User: The target is a putative NADPH:quinone reductase from Pseudomonadota.

Target sequence: MPKGFDAVEAAAITTAGLTAWRSLVADGGLKAGDTVLALGTGGVSIWALQIAKLMGATVAITSSFDEKLERASALGADFTINYREHKDWGSAVRQWTGGRGVDHVVEVGGPGTLAQSIDAVRVGGHISLVGVLTGIGGGLPTAALMAKQARLQGLIVGSRRQQQDFVRALDGGAIRPVIDRRFPLEQLAEAFRFDASGSHFGKVGVEW

Starting minibinder: SREELEEIERTLEEMEAELEEMLAFFERMRRRADELGLSPEQREIARNLIESTRDLIEEVREMIREVREALQ

A model of the two together, with the target as the first chain:
Amino acid sequence: MPKGFDAVEAAAITTAGLTAWRSLVADGGLKAGDTVLALGTGGVSIWALQIAKLMGATVAITSSFDEKLERASALGADFTINYREHKDWGSAVRQWTGGRGVDHVVEVGGPGTLAQSIDAVRVGGHISLVGVLTGIGGGLPTAALMAKQARLQGLIVGSRRQQQDFVRALDGGAIRPVIDRRFPLEQLAEAFRFDASGSHFGKVGVEW
Amino acid sequence: SREELEEIERTLEEMEAELEEMLAFFERMRRRADELGLSPEQREIARNLIESTRDLIEEVREMIREVREALQ
């Protein structure tokens, strides 16, 4: 049997690396000496950790599992925080930067984490919204965003047509015949359901 | 449809090109490790990122081959 690709694994691997690259380098303008907050220890966040460390940045990372935070520290994370034990982790991250805030946030959570990501980001900083693990809908804390003068940028890897097809597949539950659509829709749909149980670690990093 | 497959092919080709750009960036950093003052840890990270990006490129190329075969 040809090893084509496991649709779920291939989508997670391909999307995570490009997402982190676009978030930090292509769109974010990451420079040496910048400070990065990556939410969680999924594939995007672990790719982001390694790209940022390679480029001379300082990295904070969050998780709900202390074991995963220990492994992130081994990969070079400069600050780790368990968001189940520190409910106001955004403030803690900002304090860790001496009150300035981080230059970049890699935001995989969406509406459930945005308020604290805004708290953590520096005035004029960049938040890359790359996932909605806490849900698709929800309020945006507009006054807080405005006060930070922060950039909030959404990012989905793939064409605009793939984005529209992904939304339609989620709404209708329909998957096109295997030959015509199996690769991108199945890959994209699964990639945006990063594991809430914390059982997956990024491909570049250590298995959790 | 053929039109959908052609769009998928083009998207995969764009992804491959971006991954090649990522790879070139990481390889350039590794070549310039002494100039940039990279620590031993950063050099190991560069090696891991290069290897992982090469793996992604090969997976995307396989997807492209499958789409092109379906278009024949």
């Amino acid at each position: 049997m040809p090893k084509g690709f496991d649709a779920v694994e291939a989508a997670a691997i391909t999307t995570a690396g490009l997402t982190a690259w676009r978030s930090l380098v292509a769109d974010g303008g990451l420079k040496a000496g910048d400070t990065v907050l990556a939410l969680g220890t999924g594939g995007v966040s672990i790719w982001a950790l390694q790209i940022a460390k390679l480029m001379g940045a300082t990295v904070a990372i969050t998780s709900s599992f202390d074991e995963k935070l220990e492994r992130a520290s081994a990969l070079g994370a400069d600050f780790t925080i368990n968001y189940r034990e520190h409910k106001d982790w955004g403030s803690a991250v900002r304090q860790w930067t001496g009150g300035r805030g981080v230059d970049h946030v890699v935001e995989v959570g969406g509406p459930g984490t945005l308020a604290q990501s805004i708290d953590a980001v520096r005035v004029g900083g960049h938040i890359s919204l790359v996932g909605v693990l806490t849900g698709i809908g929800g309020g945006l804390p507009t006054a807080a965003l405005m006060a930070k003068q922060a950039r909030l940028q959404g990012l989905i890897v793939g064409s605009r047509r793939q984005q529209q097809d992904f939304v339609r597949a989620l709404d209708g539950g329909a998957i096109r015949p295997v030959i015509d659509r199996r690769f991108p829709l199945e890959q994209l749909a699964e990639a945006f359901r990063f594991d809430a149980s914390g059982s997956h670690f990024g491909k570049v990093g250590v298995e959790w | 449809s053929r039109e959908e497959l052609e769009e998928i092919e083009r998207t995969l080709e764009e992804m491959e090109a971006e991954l090649e750009e990522m790879l070139a960036f990481f390889e350039r950093m590794r070549r310039r490790a002494d100039e940039l003052g990279l620590s031993p840890e950063q050099r190991e990270i560069a090696r891991n990122l290069i290897e992982s990006t090469r793996d992604l490129i090969e997976e995307v190329r396989e997807m492209i081959r499958e789409v092109r075969e379906a278009l024949q």

Model: Every structure and outcome here is predicted, not measured.

User: What do M22Y, F25W and N48V do to the binder?

Model: This variant scores far below the starting design, which stays. Originally, Met22 and Phe25 in the binder's first helix share the target's Trp21 and touch its Leu18 and Met55 respectively, while Asn48 grazes its Gln50. Larger rings may not fit around Trp21, but the variant cannot be placed reliably, so its contacts are unknown.

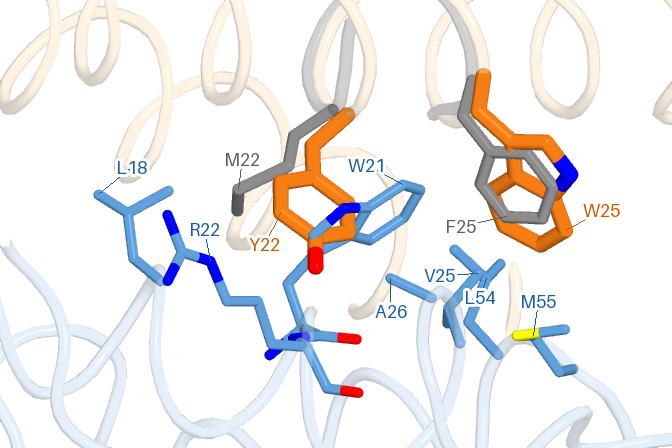
F25W and M22Y overlaid on the earlier pose near target Leu18, Trp21 and Met55, with old side chains gray, new ones orange and target residues blue. Only one of the repeated predictions is pictured each time, with dashes for its possible hydrogen bonds; the discussion ignores those that don't recur across predictions.

User: What about I8L, D55E and E59M?

Model: It scores above the start and becomes the best design so far. In the second helix, Glu59 only brushed target Ala10, whereas Met59 lies against target Phe5, Ala10 and Thr14 as the binder shifts. A flexible, nonpolar chain plausibly suits this patch better than a charge. Positions 8 and 55 make no lasting contact either way, though no edit is isolated.

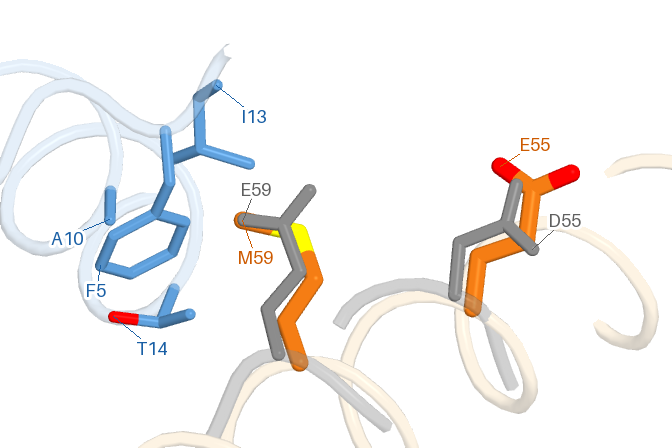
E59M and D55E, with target Phe5, Ala10 and Thr14.

User: And T11I with M15L?

Model: The variant scores about level with the best design so far, so neither edit is kept. Ile11 gains target Ser159 and Gln162, but Leu15 only skims target Thr14 and Leu18, where Met15 sat snugly. The shifted binder adds contacts elsewhere, and gains and losses may cancel.

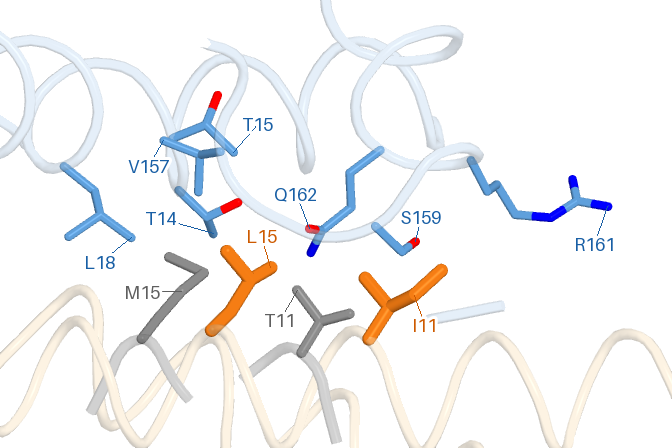
M15L and T11I, with target Thr14, Leu18 and Gln162.

User: How do L49A and E66Q fare?

Model: They score far below the best design so far and are dropped. Binder Leu49 nestled among target Trp47, Gln50, Ile51 and Leu54, while Glu66 hardly reached target Met1. No dependable pose emerges, but losing leucine's hydrophobic bulk is the likelier cause.

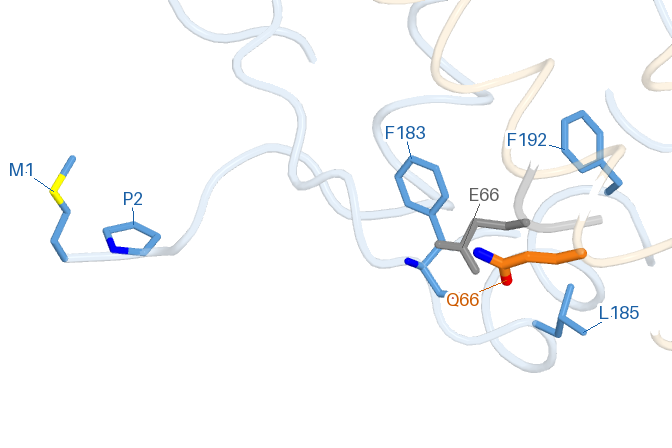
E66Q, with target Met1, Phe183 and Leu185.

User: What happens with M29Y, E41F and S52M?

Model: This variant scores above the best design so far and replaces it. Phe41 rests on target Leu75 and Gly76, where glutamate had no stable contact. Tyr29 retains target Leu54 and Met55, Met52 retains target Trp47, and a shift pairs binder Glu7 with target Arg161. Burying more nonpolar surface may help, though the credit cannot be divided.

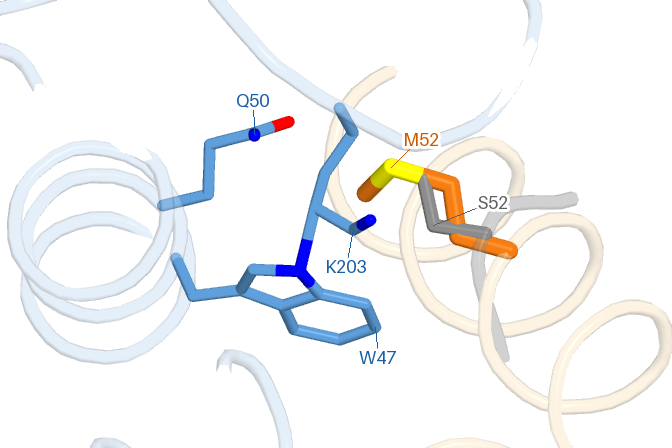
S52M, with target Trp47 and Gln50.

User: What about E18S and E62Y?

Model: They score about the same as the best design so far and are left out. Ser18 keeps target Leu18 but gives up Glu18's contact with target Trp21 and salt bridge to Arg22. Position 62 trades target Met1 for Val178 and a hydrogen bond to the Arg176 backbone, perhaps compensating.

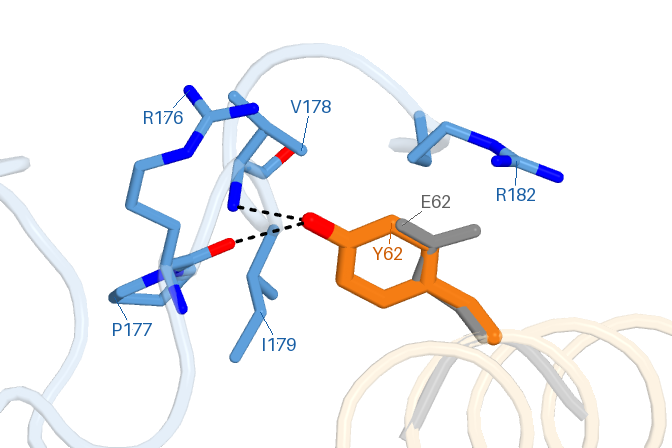
E62Y near target Arg176 and Val178, with the old binder overlaid on the new pose.

User: And E18Y, Q42F and V60S?

Model: The result is far below the best design so far, which stands. Tyrosine cannot form Glu18's salt bridge to target Arg22, and phenylalanine cannot copy Gln42's hydrogen bonds to the target backbone at Lys53 and Leu54. Val60 only grazed target Thr14. Either polar loss could matter, but the variant's placement is too uncertain to tell.

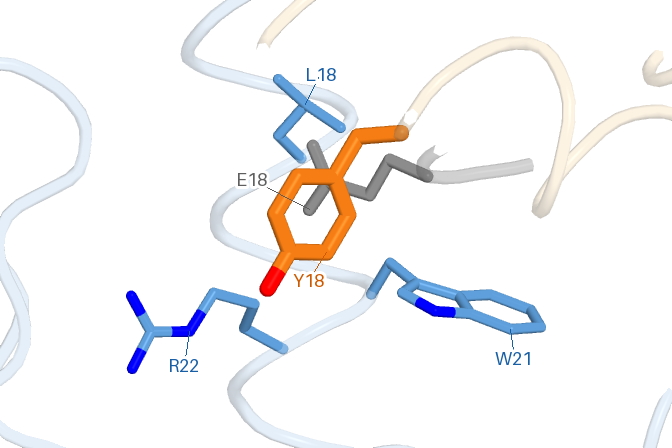
E18Y, with target Leu18, Trp21 and Arg22.

User: What do M22R and M52A do?

Model: They score far below the best design so far and are discarded. Met22 lay against target Gly17, Leu18, Trp21 and Trp47, and Met52 also covered Trp47. There is no trustworthy new pose, but adding charge and removing bulk probably both suit this oily surface poorly.

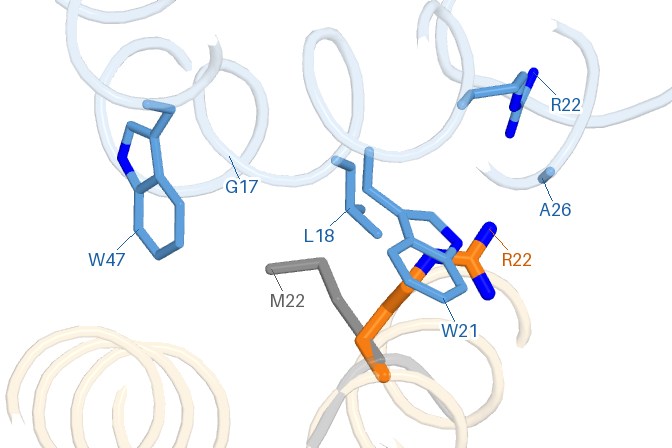
M22R overlaid on the earlier pose near target Leu18, Trp21 and Trp47.

User: How about F26Y with M63N?

Model: This pair scores far below the best design so far and is not kept. The ring at 26 moves from target Ile51 and Leu54 to Trp21 and Ile51, and Asn63 loses methionine's contact with target Thr14. Both edits add polarity where nonpolar packing seems preferred.

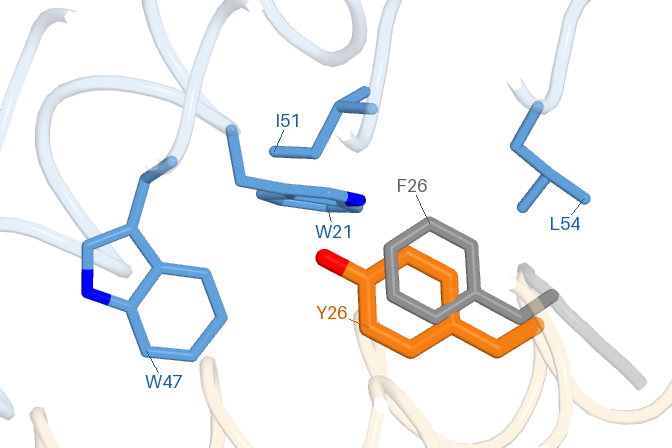
F26Y, with target Trp21, Ile51 and Leu54.

User: What comes of E21V and Q72S?

Model: The variant scores above the best design so far and takes its place. Val21 just brushes target Trp21, where Glu21 made no lasting contact, and position 72 stays off the interface, so local contacts explain little. The binder's shift may matter more: Leu8 meets target Leu188 and Ala189, and Glu4 pairs with target Arg193, while Glu7 leaves target Arg161.

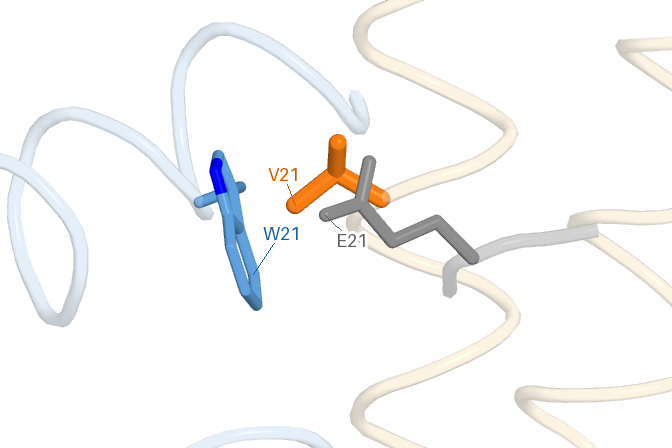
E21V, with target Trp21.

User: And E4P, E18R and L19E?

Model: Together they score below the best design so far and are dropped. Pro4 and Arg18 lose the glutamates' salt bridges to target Arg193 and Arg22 respectively, and Glu19 replaces a nonpolar contact on target Leu18 with a charged one. Poorer charge matching is a plausible cause.

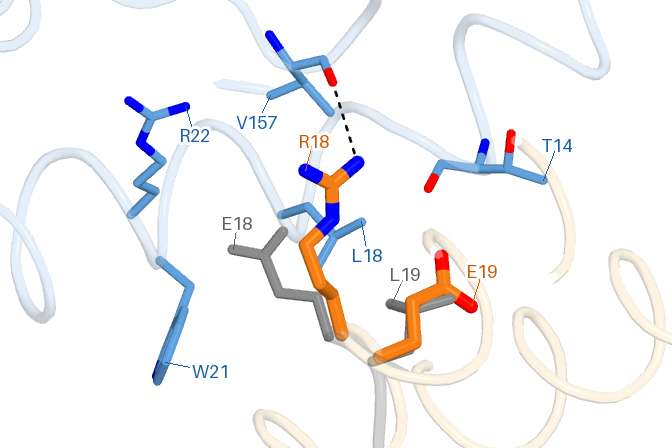
E18R and L19E, with target Leu18 and Arg22.

User: What about F25Y, F26V and M59R?

Model: That variant scores far below the best design so far, so nothing carries forward. Tyr25 loses target Trp21. Val26 scarcely reaches target Leu54, where Phe26 spanned Trp21, Ile51 and Leu54. Arg59 abandons methionine's patch on target Phe5, Ile13, Thr14 and Pro177. Hydrophobic packing apparently suffers on both helices.

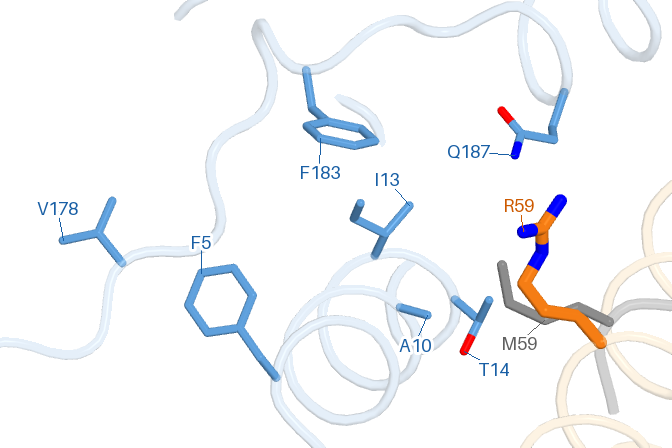
M59R, with target Phe5, Ala10 and Ile13.

User: How do V21A and F41E fare?

Model: They score below the best design so far, which is retained. Ala21 grazes target Trp21 as valine did, but Glu41 loses the ring's contact with target Leu75 and Gly76. That suggests Phe41 is useful, although the binder also shifts and loses its salt bridge to target Arg193.

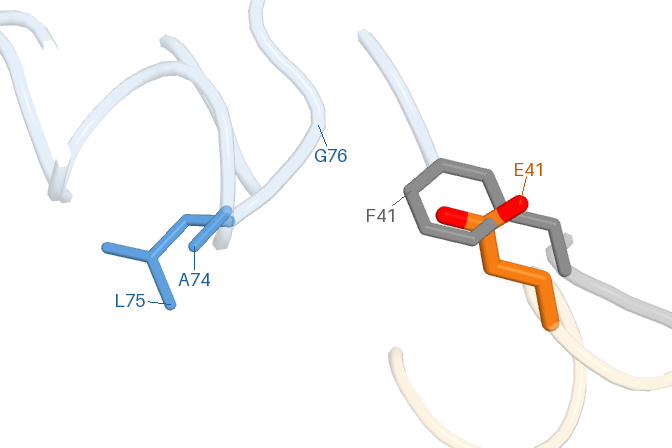
F41E, with target Leu75 and Gly76.

User: And F26M with F41Y?

Model: Scoring far below the best design so far, this variant is set aside. Met26 only skims target Ile51 and Leu54 and loses Trp21. Tyr41 exchanges packing on target Leu75 and Gly76 for contact with Lys53 and a hydrogen bond to the Leu75 backbone. That bond may not make up for the lost packing.

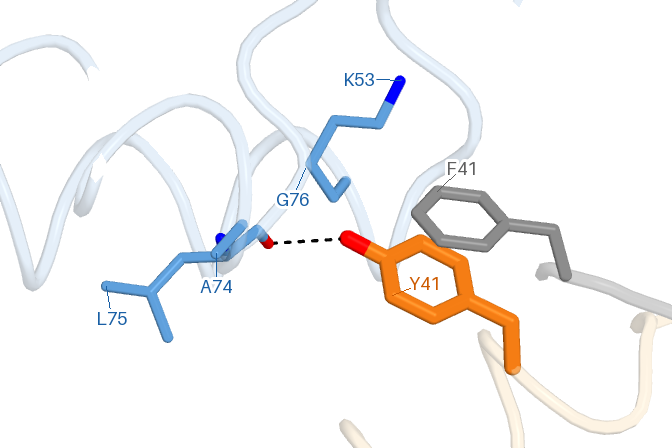
F41Y, with target Lys53, Leu75 and Gly76.

User: What do T11I, Y29E and V67I do?

Model: They score below the best design so far and are not adopted. Glu29 keeps target Leu54 but loses Met55, Ile11 gains target Gln162, and Ile67 loses a faint contact with target Leu185. Charge on a hydrophobic patch may be the cost, along with a shift away from target Leu188 and Arg193.

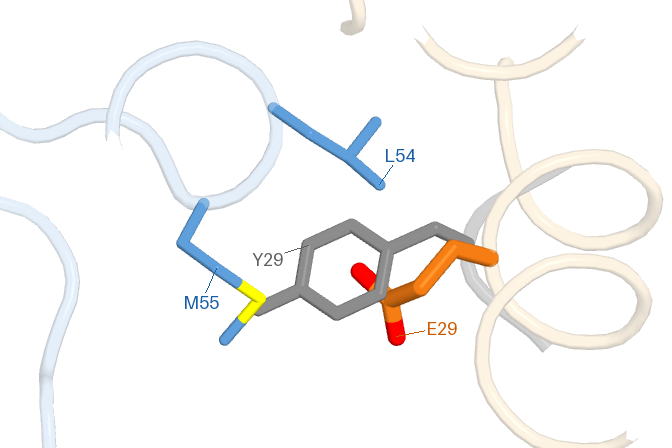
Y29E, with target Leu54 and Met55.

User: What about L38Y and M63K?

Model: The variant scores far below the best design so far and is dropped. Met63 sat among target Ala10, Phe183 and Leu188, and loop residue Leu38 brushed target Leu54. Neither replacement holds a contact, and lysine's charge probably fits that nonpolar site badly.

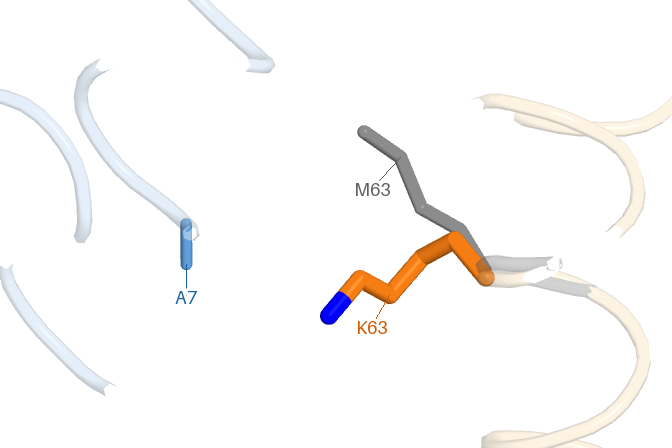
M63K near target Ala7, with the old binder overlaid on the new pose.

User: And E4M, L38K and E55Y?

Model: These score far below the best design so far, which stays. Met4 loses the salt bridge to target Arg193, and Lys38 the light touch on target Leu54. Position 55 moves from target Pro177 to Phe5 and Leu185. The accompanying shift takes binder Leu8 off target Leu188, Ala189 and Phe192, possibly outweighing the new contacts.

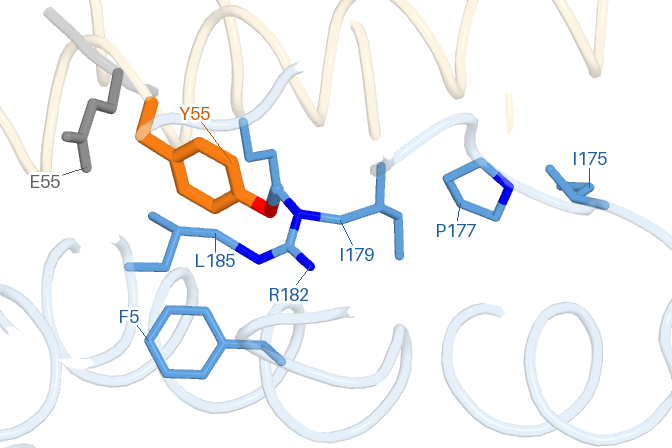
E55Y, with target Phe5, Pro177 and Leu185.

User: What happens with F26Y, L49V and V60Y?

Model: The variant scores far below the best design so far and is discarded. Tyr26 and Tyr60 keep their predecessors' partners, but Val49 only grazes target Trp47 and loses Gln50, Ile51 and Leu54. Binder Glu18 also loses packing against target Trp21 and Arg22. Valine may be too short, echoing L49A, though F26Y also recurs from a low-scoring variant.

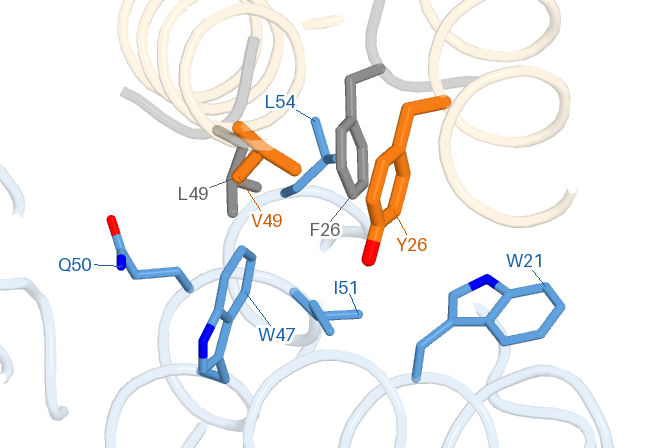
F26Y and L49V, with target Trp21, Trp47, Ile51 and Leu54.

User: Which design is best overall?

Model: The one carrying I8L, E21V, M29Y, E41F, S52M, D55E, E59M and Q72S. It scores far above the start, with a confidently predicted interface.

Final sequence: SREELEELERTLEEMEAELEVMLAFFERYRRRADELGLSPFQREIARNLIEMTRELIEMVREMIREVREALS

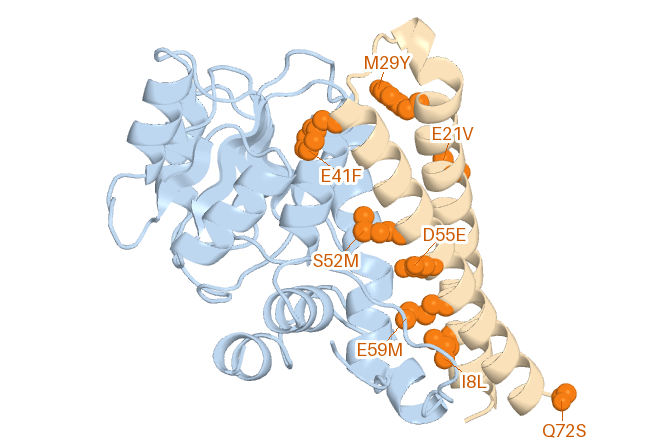
The final complex, with the target pale blue, the binder pale orange and side chains changed from the start as orange spheres.

User: What does this target want from a binder?

Model: The predictions favor a long hydrophobic face across both helices, although grouped edits make each position's role an inference. At its center, binder Met22, Phe25, Phe26, Tyr29, Ile45, Leu49, Met52 and Leu56 cover the target's Leu18, Trp21, Trp47, Ile51, Leu54 and Met55. Phenylalanine appears preferred at 26 and leucine at 49. Binder Phe41 extends this face to target Leu75, while Met59, Met63 and Leu8 reach target Phe5, Phe183 and Phe192 respectively.

Around that face, the predictions favor binder glutamates at 4 and 18, opposite target Arg193 and Arg22, and a hydrogen-bond donor such as Gln42 for the target backbone. They disfavor charge at binder positions 22, 29, 41, 59 and 63, shorter side chains at 26 and 49, and larger rings at 22 and 25 together.